Client: How does an antibody grip a surface that mixes acidic and basic side chains with nonpolar patches, when every polar group it covers must give up water? My target is an HTH arsR-type domain-containing protein from Actinomycetes.

Target sequence: MAARITTERITDHPDADAITLQGVLDALVDPVRRSIVRQLAKAPEDIACGTFDITVSRSTGTHHFKVLRQAGIIRQYYIGTSKMNTLRTDDLDQAFPGLLTAIVDAAARES

Starting antibody Fv: VH: EVQLVQSGAEVKKPGASVKVSCKASGYFDPYDYFHWVRQAPGQGLEWIGYIDPGDGKTTYRRKFQGRVTMTADTSTSTVYMELSSLRSEDTAVYYCARVKKMLRRIIDQYWGQGTLVTVSS VL: DVQVTQSPSSLSASVGDRVTITCRSSQSVKDNSGRTYLSWYLHKPGKAPQLLIYEVSKRASGVPDRFSGSGSGTDFTLTISSLQPEDFATYYCQQSHGLRWTFGQGTKVEIK

The predicted pose of the binder on its target:
Amino acid sequence: MAARITTERITDHPDADAITLQGVLDALVDPVRRSIVRQLAKAPEDIACGTFDITVSRSTGTHHFKVLRQAGIIRQYYIGTSKMNTLRTDDLDQAFPGLLTAIVDAAARES
Amino acid sequence: EVQLVQSGAEVKKPGASVKVSCKASGYFDPYDYFHWVRQAPGQGLEWIGYIDPGDGKTTYRRKFQGRVTMTADTSTSTVYMELSSLRSEDTAVYYCARVKKMLRRIIDQYWGQGTLVTVSS
Amino acid sequence: DVQVTQSPSSLSASVGDRVTITCRSSQSVKDNSGRTYLSWYLHKPGKAPQLLIYEVSKRASGVPDRFSGSGSGTDFTLTISSLQPEDFATYYCQQSHGLRWTFGQGTKVEIK
Repeated sequence: MAARITTERITDHPDADAITLQGVLDALVDPVRRSIVRQLAKAPEDIACGTFDITVSRSTGTHHFKVLRQAGIIRQYYIGTSKMNTLRTDDLDQAFPGLLTAIVDAAARES
Repeated sequence: EVQLVQSGAEVKKPGASVKVSCKASGYFDPYDYFHWVRQAPGQGLEWIGYIDPGDGKTTYRRKFQGRVTMTADTSTSTVYMELSSLRSEDTAVYYCARVKKMLRRIIDQYWGQGTLVTVSS
Repeated sequence: DVQVTQSPSSLSASVGDRVTITCRSSQSVKDNSGRTYLSWYLHKPGKAPQLLIYEVSKRASGVPDRFSGSGSGTDFTLTISSLQPEDFATYYCQQSHGLRWTFGQGTKVEIK
């Protein structure tokens, strides 16, 4: 049974034309946030908050998702009680062609 | 240049297992997924599952759950598919496919030459 | 599991003919970002499958212009605008949503 898409209760996603290079770069200085982005970039489907492979407390995780959301890197939405995350790939590609791909490639090489 | 080389043909008896290898050129990278597909005589293509060689995570078609195991060896750039409790219906050509995908886009796709597995009494 | 069904199961055509093969999925193969994971493959005896079309209508590298894909929702079409002798093969539609693959039953195209 597919959950009904609820009215958006998350209101601080910037419009695509409001996404800034500085905001994106600031959001990505943190290695946990780069890890979240790498997992979304690899994943075949959107990922629920509680299922990311990250080793931080719930409150710390919530902060990281908020930073990514407010920077315009991810879009969050609900399916039932699950808070889902997706990369705003098309918006980022439109604003900064090639940037997201380069970041994902670079982050993969950090090991 | 040849991208994927599979192990040679195998003849097995019912109840046995078979392990097919698929050696990739170059090192695995974060874009890699390896899928396995088979074709029985006179039949269409049938997906078995895939492995992400970077973390070893697998996804199998429900039909094969419990009989198939996929593994990867980073040191030799080789993925393996093992099918147990073989039956005559498992007689097929088995293909591996290297799919490079990131941000949900296909970057490249390569196929092995196929491995004939024959299950007969 | 998503099923995909092809039509026809086989066809005969002459060189130069326009050939159309249809594919229907049992459910949407579109993700939340709007990408539709529908592909077409060519398969010849003794050779590995070859990707022709991905994401409904995008041609894979090296695939001739005579191959085109179209469709929306659950209904999709592969068209070969002018059949060539080398196009004798079995054609498969394939869905790949969530990296789970489903192939159609295949359509054998015979040149004659």

Consultant: It has to match that chemistry locally. All structures and binding outcomes here are computational predictions, and none comes from an assay. Numbering is sequential along each chain. Antibody residues carry VH or VL, and unprefixed residues belong to the target. Each round is compared with the parent sequence, the best design so far.

Client: What does VL Asn32Ser do in CDR-L1?

Consultant: It is predicted to be beneficial and enters the parent sequence. Asparagine hydrogen-bonds to the target's Asp46 and Tyr77. Serine keeps the Asp46 bond, rests against Tyr77 and adds a backbone hydrogen bond with Arg75. The shorter side chain may let the loop settle closer to this target strand.

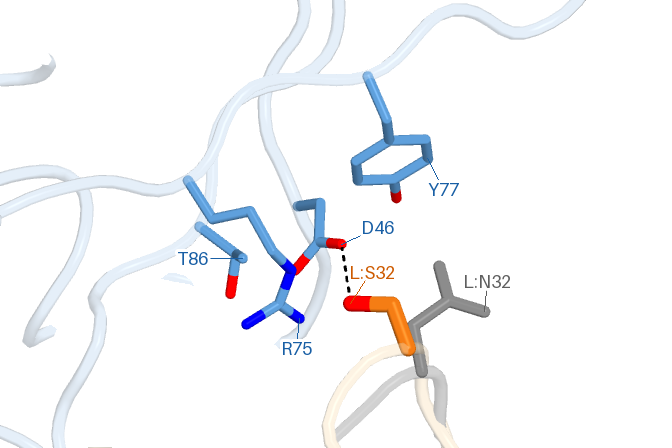
VL Asn32Ser is shown with the old side chain gray, the new one orange, and target Asp46, Arg75 and Tyr77 blue. Dashes in these pictures mark polar contacts in a single prediction; some don't hold up in repeat predictions, and the text doesn't count them.

Client: And VH Leu103Asn, in CDR-H3?

Consultant: It comes out far behind in the prediction, so leucine stays. Leucine nestles against Ala41, Thr89 and Leu100, and its backbone hydrogen-bonds to that of Ala41. The variant cannot be placed reliably on the target. A polar amide probably suits this largely nonpolar patch poorly.

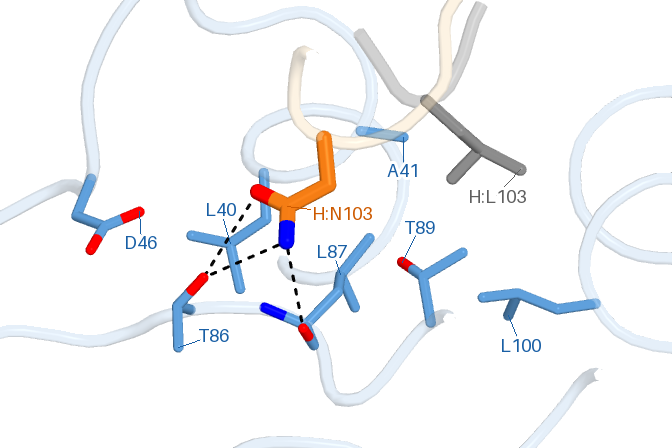
VH Leu103Asn is shown with target Ala41, Thr89 and Leu100.

Client: What about VL Ser32Ile with VL Ser33Gly?

Consultant: The pair is far inferior by the score and is dropped. Isoleucine touches Ile5 and Tyr77 but loses serine's hydrogen bonds to Asp46 and Arg75. Glycine gives up faint contact with Arg75, Thr86 and Leu87. Lost polar bonds or a floppier loop could be responsible.

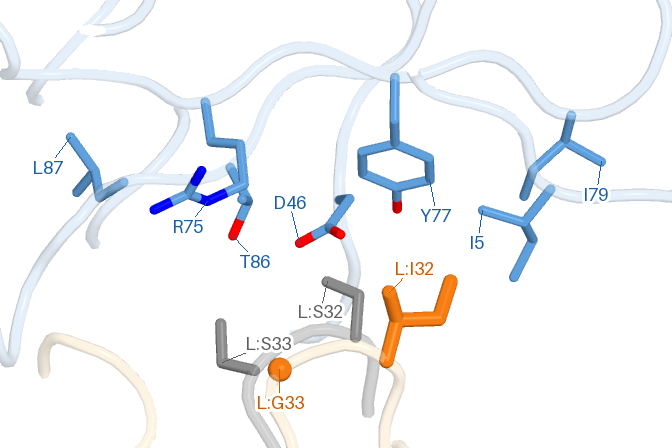
VL Ser32Ile and VL Ser33Gly are shown with target Ile5, Asp46, Arg75 and Tyr77.

Client: How does VH Arg105Gln in CDR-H3 fare with VL Gly98Lys in CDR-L3?

Consultant: The combination is predicted to be neutral, and the parent sequence stands. Arginine's salt bridges to Asp90 and Asp93 disappear, and glutamine finds no lasting partner. Lysine forms a salt bridge with Glu45, which glycine only grazes. The gain may offset the loss, or neither may matter much.

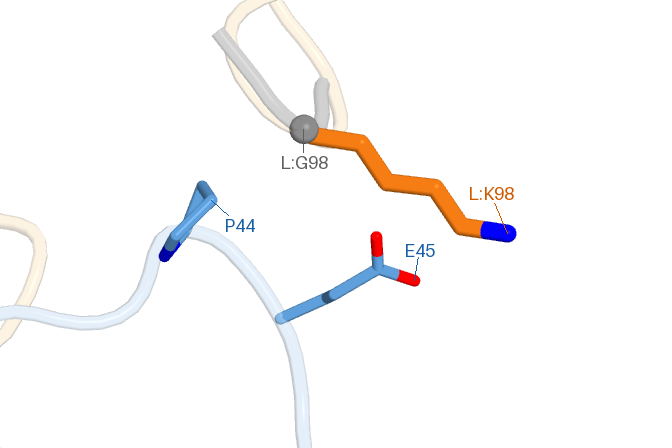
VL Gly98Lys is shown with target Pro44 and Glu45.

Client: And VH Tyr33Phe in CDR-H1 with VH Arg105Tyr?

Consultant: That variant is less likely to bind, by the model, and is set aside. Phenylalanine still lies against Lys42 but lacks the hydroxyl that bonds to its backbone. The new tyrosine touches Thr89 and hydrogen-bonds to Asp90, replacing arginine's salt bridges. Either mutation could carry the cost.

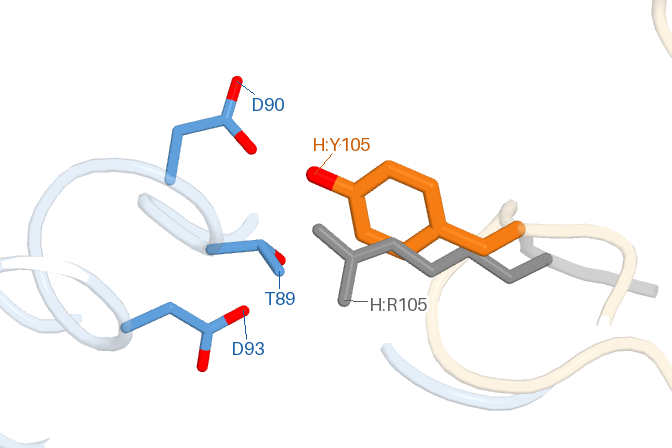
VH Arg105Tyr is shown with target Thr89, Asp90 and Asp93.

Client: What comes of VH Ile106Leu in CDR-H3 with VL Ser33Asn?

Consultant: They come out ahead in the prediction, and both are carried forward. Where serine only brushes the target, the longer asparagine hydrogen-bonds to Arg75 and Thr86. Neither residue at VH 106 makes sustained target contact. The amide's reach is the likelier explanation, although leucine could influence the shape of its loop.

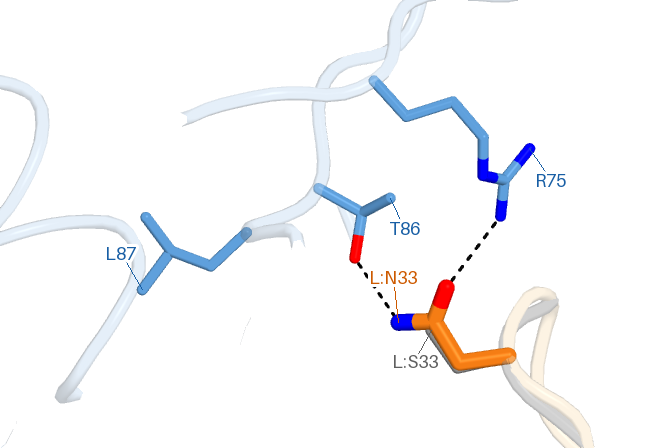
VL Ser33Asn is shown with target Arg75, Thr86 and Leu87.

Client: What about VH Arg104Leu alone, in CDR-H3?

Consultant: It is predicted to destabilize the complex, so arginine remains. Arginine forms a salt bridge with Asp46, lies along Glu45 and hydrogen-bonds to the backbones of Ala43 and Glu45. Leucine offers only nonpolar contact with Pro44. This acidic target loop appears to favor a long, positively charged hydrogen-bond donor.

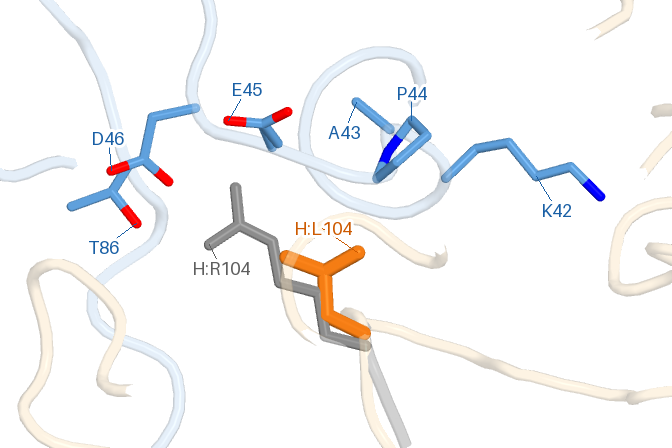
VH Arg104Leu is shown with target Ala43, Pro44, Glu45 and Asp46.

Client: And VH Asp52Asn in CDR-H2 with VH Arg105Phe?

Consultant: The result is much less likely to bind, by the model, and is not kept. In the parent sequence, the aspartate pairs with Lys42 and the arginine with Asp90 and Asp93. Removing both charges plausibly explains the decline, but the variant has no dependable bound structure from which to read new contacts.

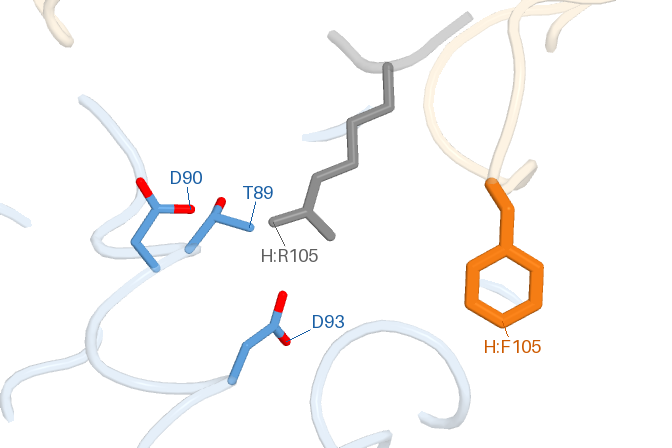
VH Arg105Phe is shown with target Thr89, Asp90 and Asp93, with the variant overlaid on the parent sequence's pose.

Client: How about a round with VH Arg104Ser and VL Ser32Tyr?

Consultant: It is predicted to be strongly deleterious, and neither mutation stays. Serine at VH 104 merely skims Ala41, abandoning arginine's network. Tyrosine leans on Arg75 and Tyr77 but loses the hydrogen bonds to Asp46 and Arg75. Elsewhere, VH Leu103 gains contact with Thr101 and VL Asn33 bonds to the Leu87 backbone, apparently without making up the difference.

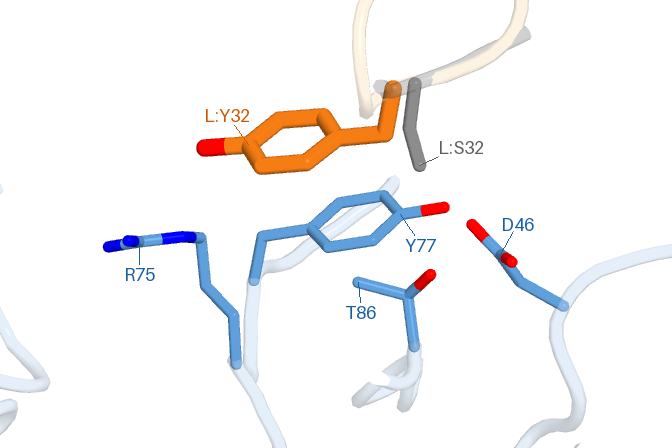
VL Ser32Tyr is shown with target Asp46, Arg75 and Tyr77.

Client: What happens with VH Leu103Thr and VH Arg104His?

Consultant: They fall far behind in the prediction, leaving the parent sequence unchanged. Threonine retains Leu100 but loses Thr89 and Ala41, including the backbone bond. Histidine bonds to the Leu40 backbone instead of the acidic loop. Both replacements are shorter, and histidine is mostly uncharged, so each may contribute.

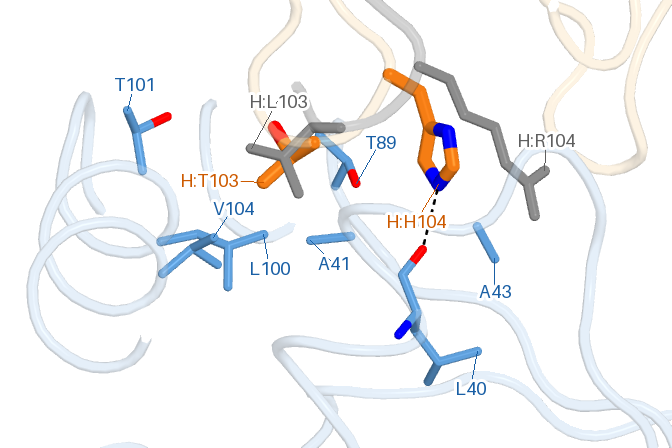
VH Leu103Thr and VH Arg104His are shown with target Leu40, Ala41, Thr89 and Leu100.

Client: And VH Tyr31Lys in CDR-H1 with VH Arg104Phe?

Consultant: This pair is inferior by the score and is discarded. Lysine trades tyrosine's contact with Val104 for a salt bridge to Asp105, while phenylalanine makes only glancing contacts in place of arginine's bonds. Nearby, VH Met102 shifts from Thr101 to Ala41, VH Leu103 picks up Thr101, and VH Arg105 loses its Asp93 bridge. Amid so much change, lysine's own effect is unclear.

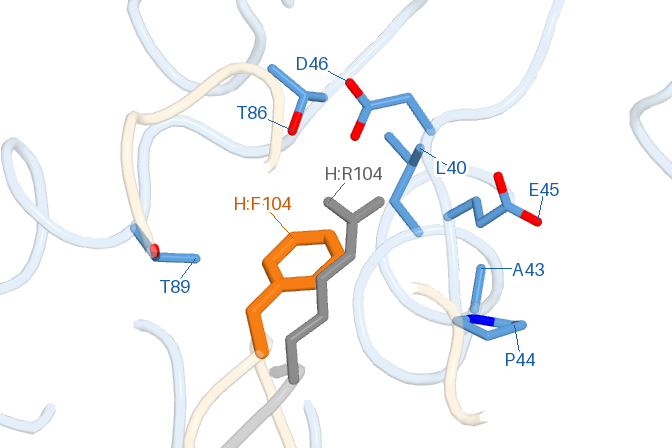
VH Arg104Phe is shown with target Ala43, Glu45 and Asp46.

Client: What about VH Tyr31Phe with VL Leu99Gly in CDR-L3?

Consultant: Together they are predicted to stabilize the complex, and both join the parent sequence. Tyrosine rests on Val104, whereas phenylalanine fits against Ala41, Lys42, Val104 and Ala108. Losing the hydroxyl may let the ring sit more snugly between these helical surfaces. Glycine surrenders most of leucine's contact with Pro44, and VH Met102 loses Thr101. The ring offers the visible explanation, but neither mutation appears alone.

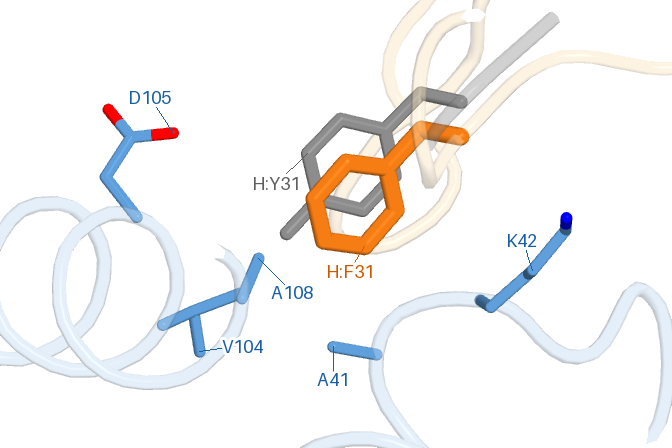
VH Tyr31Phe is shown with target Ala41, Lys42, Val104 and Ala108.

Client: How do VH Lys101Leu and VH Arg104Asn, both in CDR-H3, fare?

Consultant: They are markedly inferior by the score, so neither is adopted. Lysine scarcely reaches Ala41, and leucine makes no persistent contact. Asparagine keeps the Ala43 backbone bond and touches Pro44, but misses Glu45 and Asp46. VH Phe31 also loses Ala41, and VH Arg105 its Asp93 bridge. Removing positive charge near an acidic surface may be part of the cost.

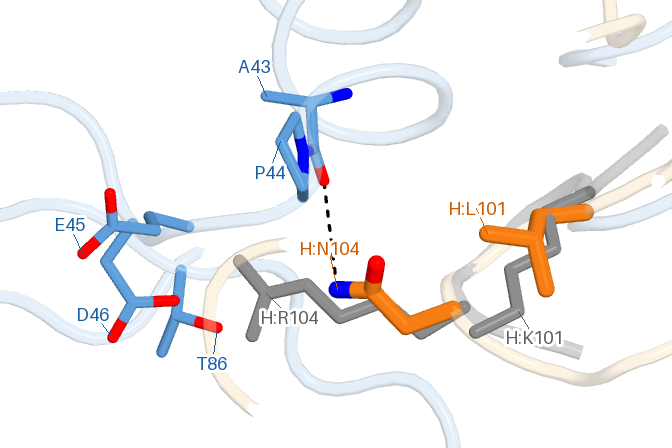
VH Arg104Asn and VH Lys101Leu are shown with target Ala43, Pro44, Glu45 and Asp46.

Client: And VH Arg104Ile with VL Gly98Tyr?

Consultant: They are predicted to destabilize the complex greatly and are left out. Isoleucine has only marginal contact with Ala41 and Ala43. Tyrosine lies against Glu45, which glycine hardly meets, and VH Leu103 gains Thr101. The added packing seems a poor substitute for arginine's charge and hydrogen bonds.

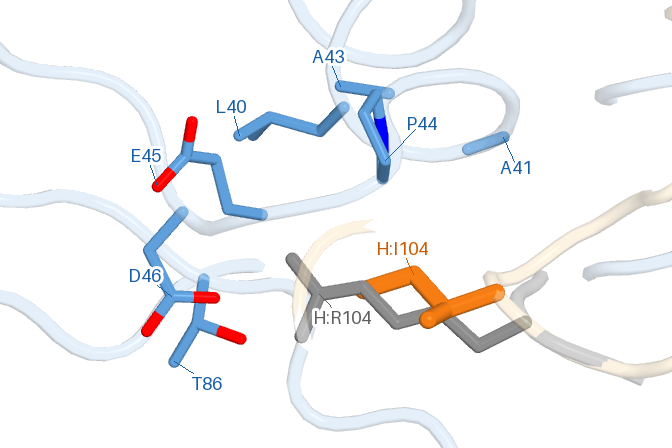
VH Arg104Ile is shown with target Ala41, Ala43, Glu45 and Asp46.

Client: Which design is best overall?

Consultant: It is the one carrying VH Tyr31Phe, VH Ile106Leu, VL Asn32Ser, VL Ser33Asn and VL Leu99Gly. It comes out far ahead of the start in the prediction, with a confidently modelled interface.

Its sequence: VH: EVQLVQSGAEVKKPGASVKVSCKASGYFDPFDYFHWVRQAPGQGLEWIGYIDPGDGKTTYRRKFQGRVTMTADTSTSTVYMELSSLRSEDTAVYYCARVKKMLRRLIDQYWGQGTLVTVSS VL: DVQVTQSPSSLSASVGDRVTITCRSSQSVKDSNGRTYLSWYLHKPGKAPQLLIYEVSKRASGVPDRFSGSGSGTDFTLTISSLQPEDFATYYCQQSHGGRWTFGQGTKVEIK

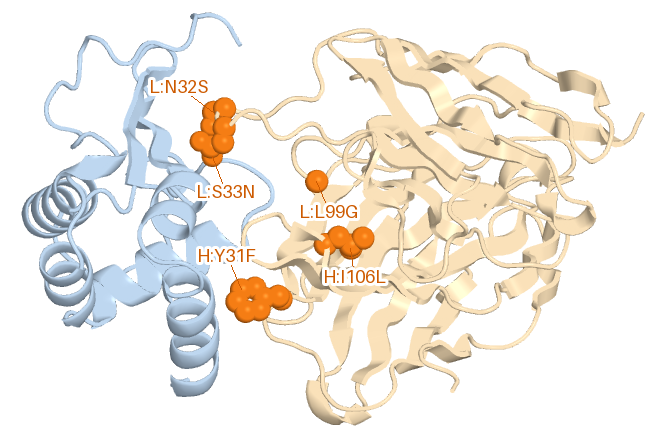
The whole complex is shown with the target pale blue, the binder pale orange, and side chains that differ from the start as orange spheres.

Client: So what does this target want from a binder?

Consultant: The predictions favor nonpolar side chains against the helices: VH Leu103 by Ala41 and Leu100, and probably VH Phe31 by Val104 and Ala108. At the acidic loop they favor VH Arg104. Every variant replacing it falls behind, although only leucine is tried alone. Along the strands they favor compact hydrogen-bonding residues, VL Ser32 for Asp46 and Arg75, and probably VL Asn33 for Arg75 and Thr86.

VH Tyr33 and VH Asp52 engage Lys42, and VH Arg105 pairs with Asp93, but their support comes from combined mutations, and that arginine is lost without net cost in one pairing. The predictions argue against a polar residue at VH 103, an uncharged one at VH 104 and, less directly, bulk at VL 32.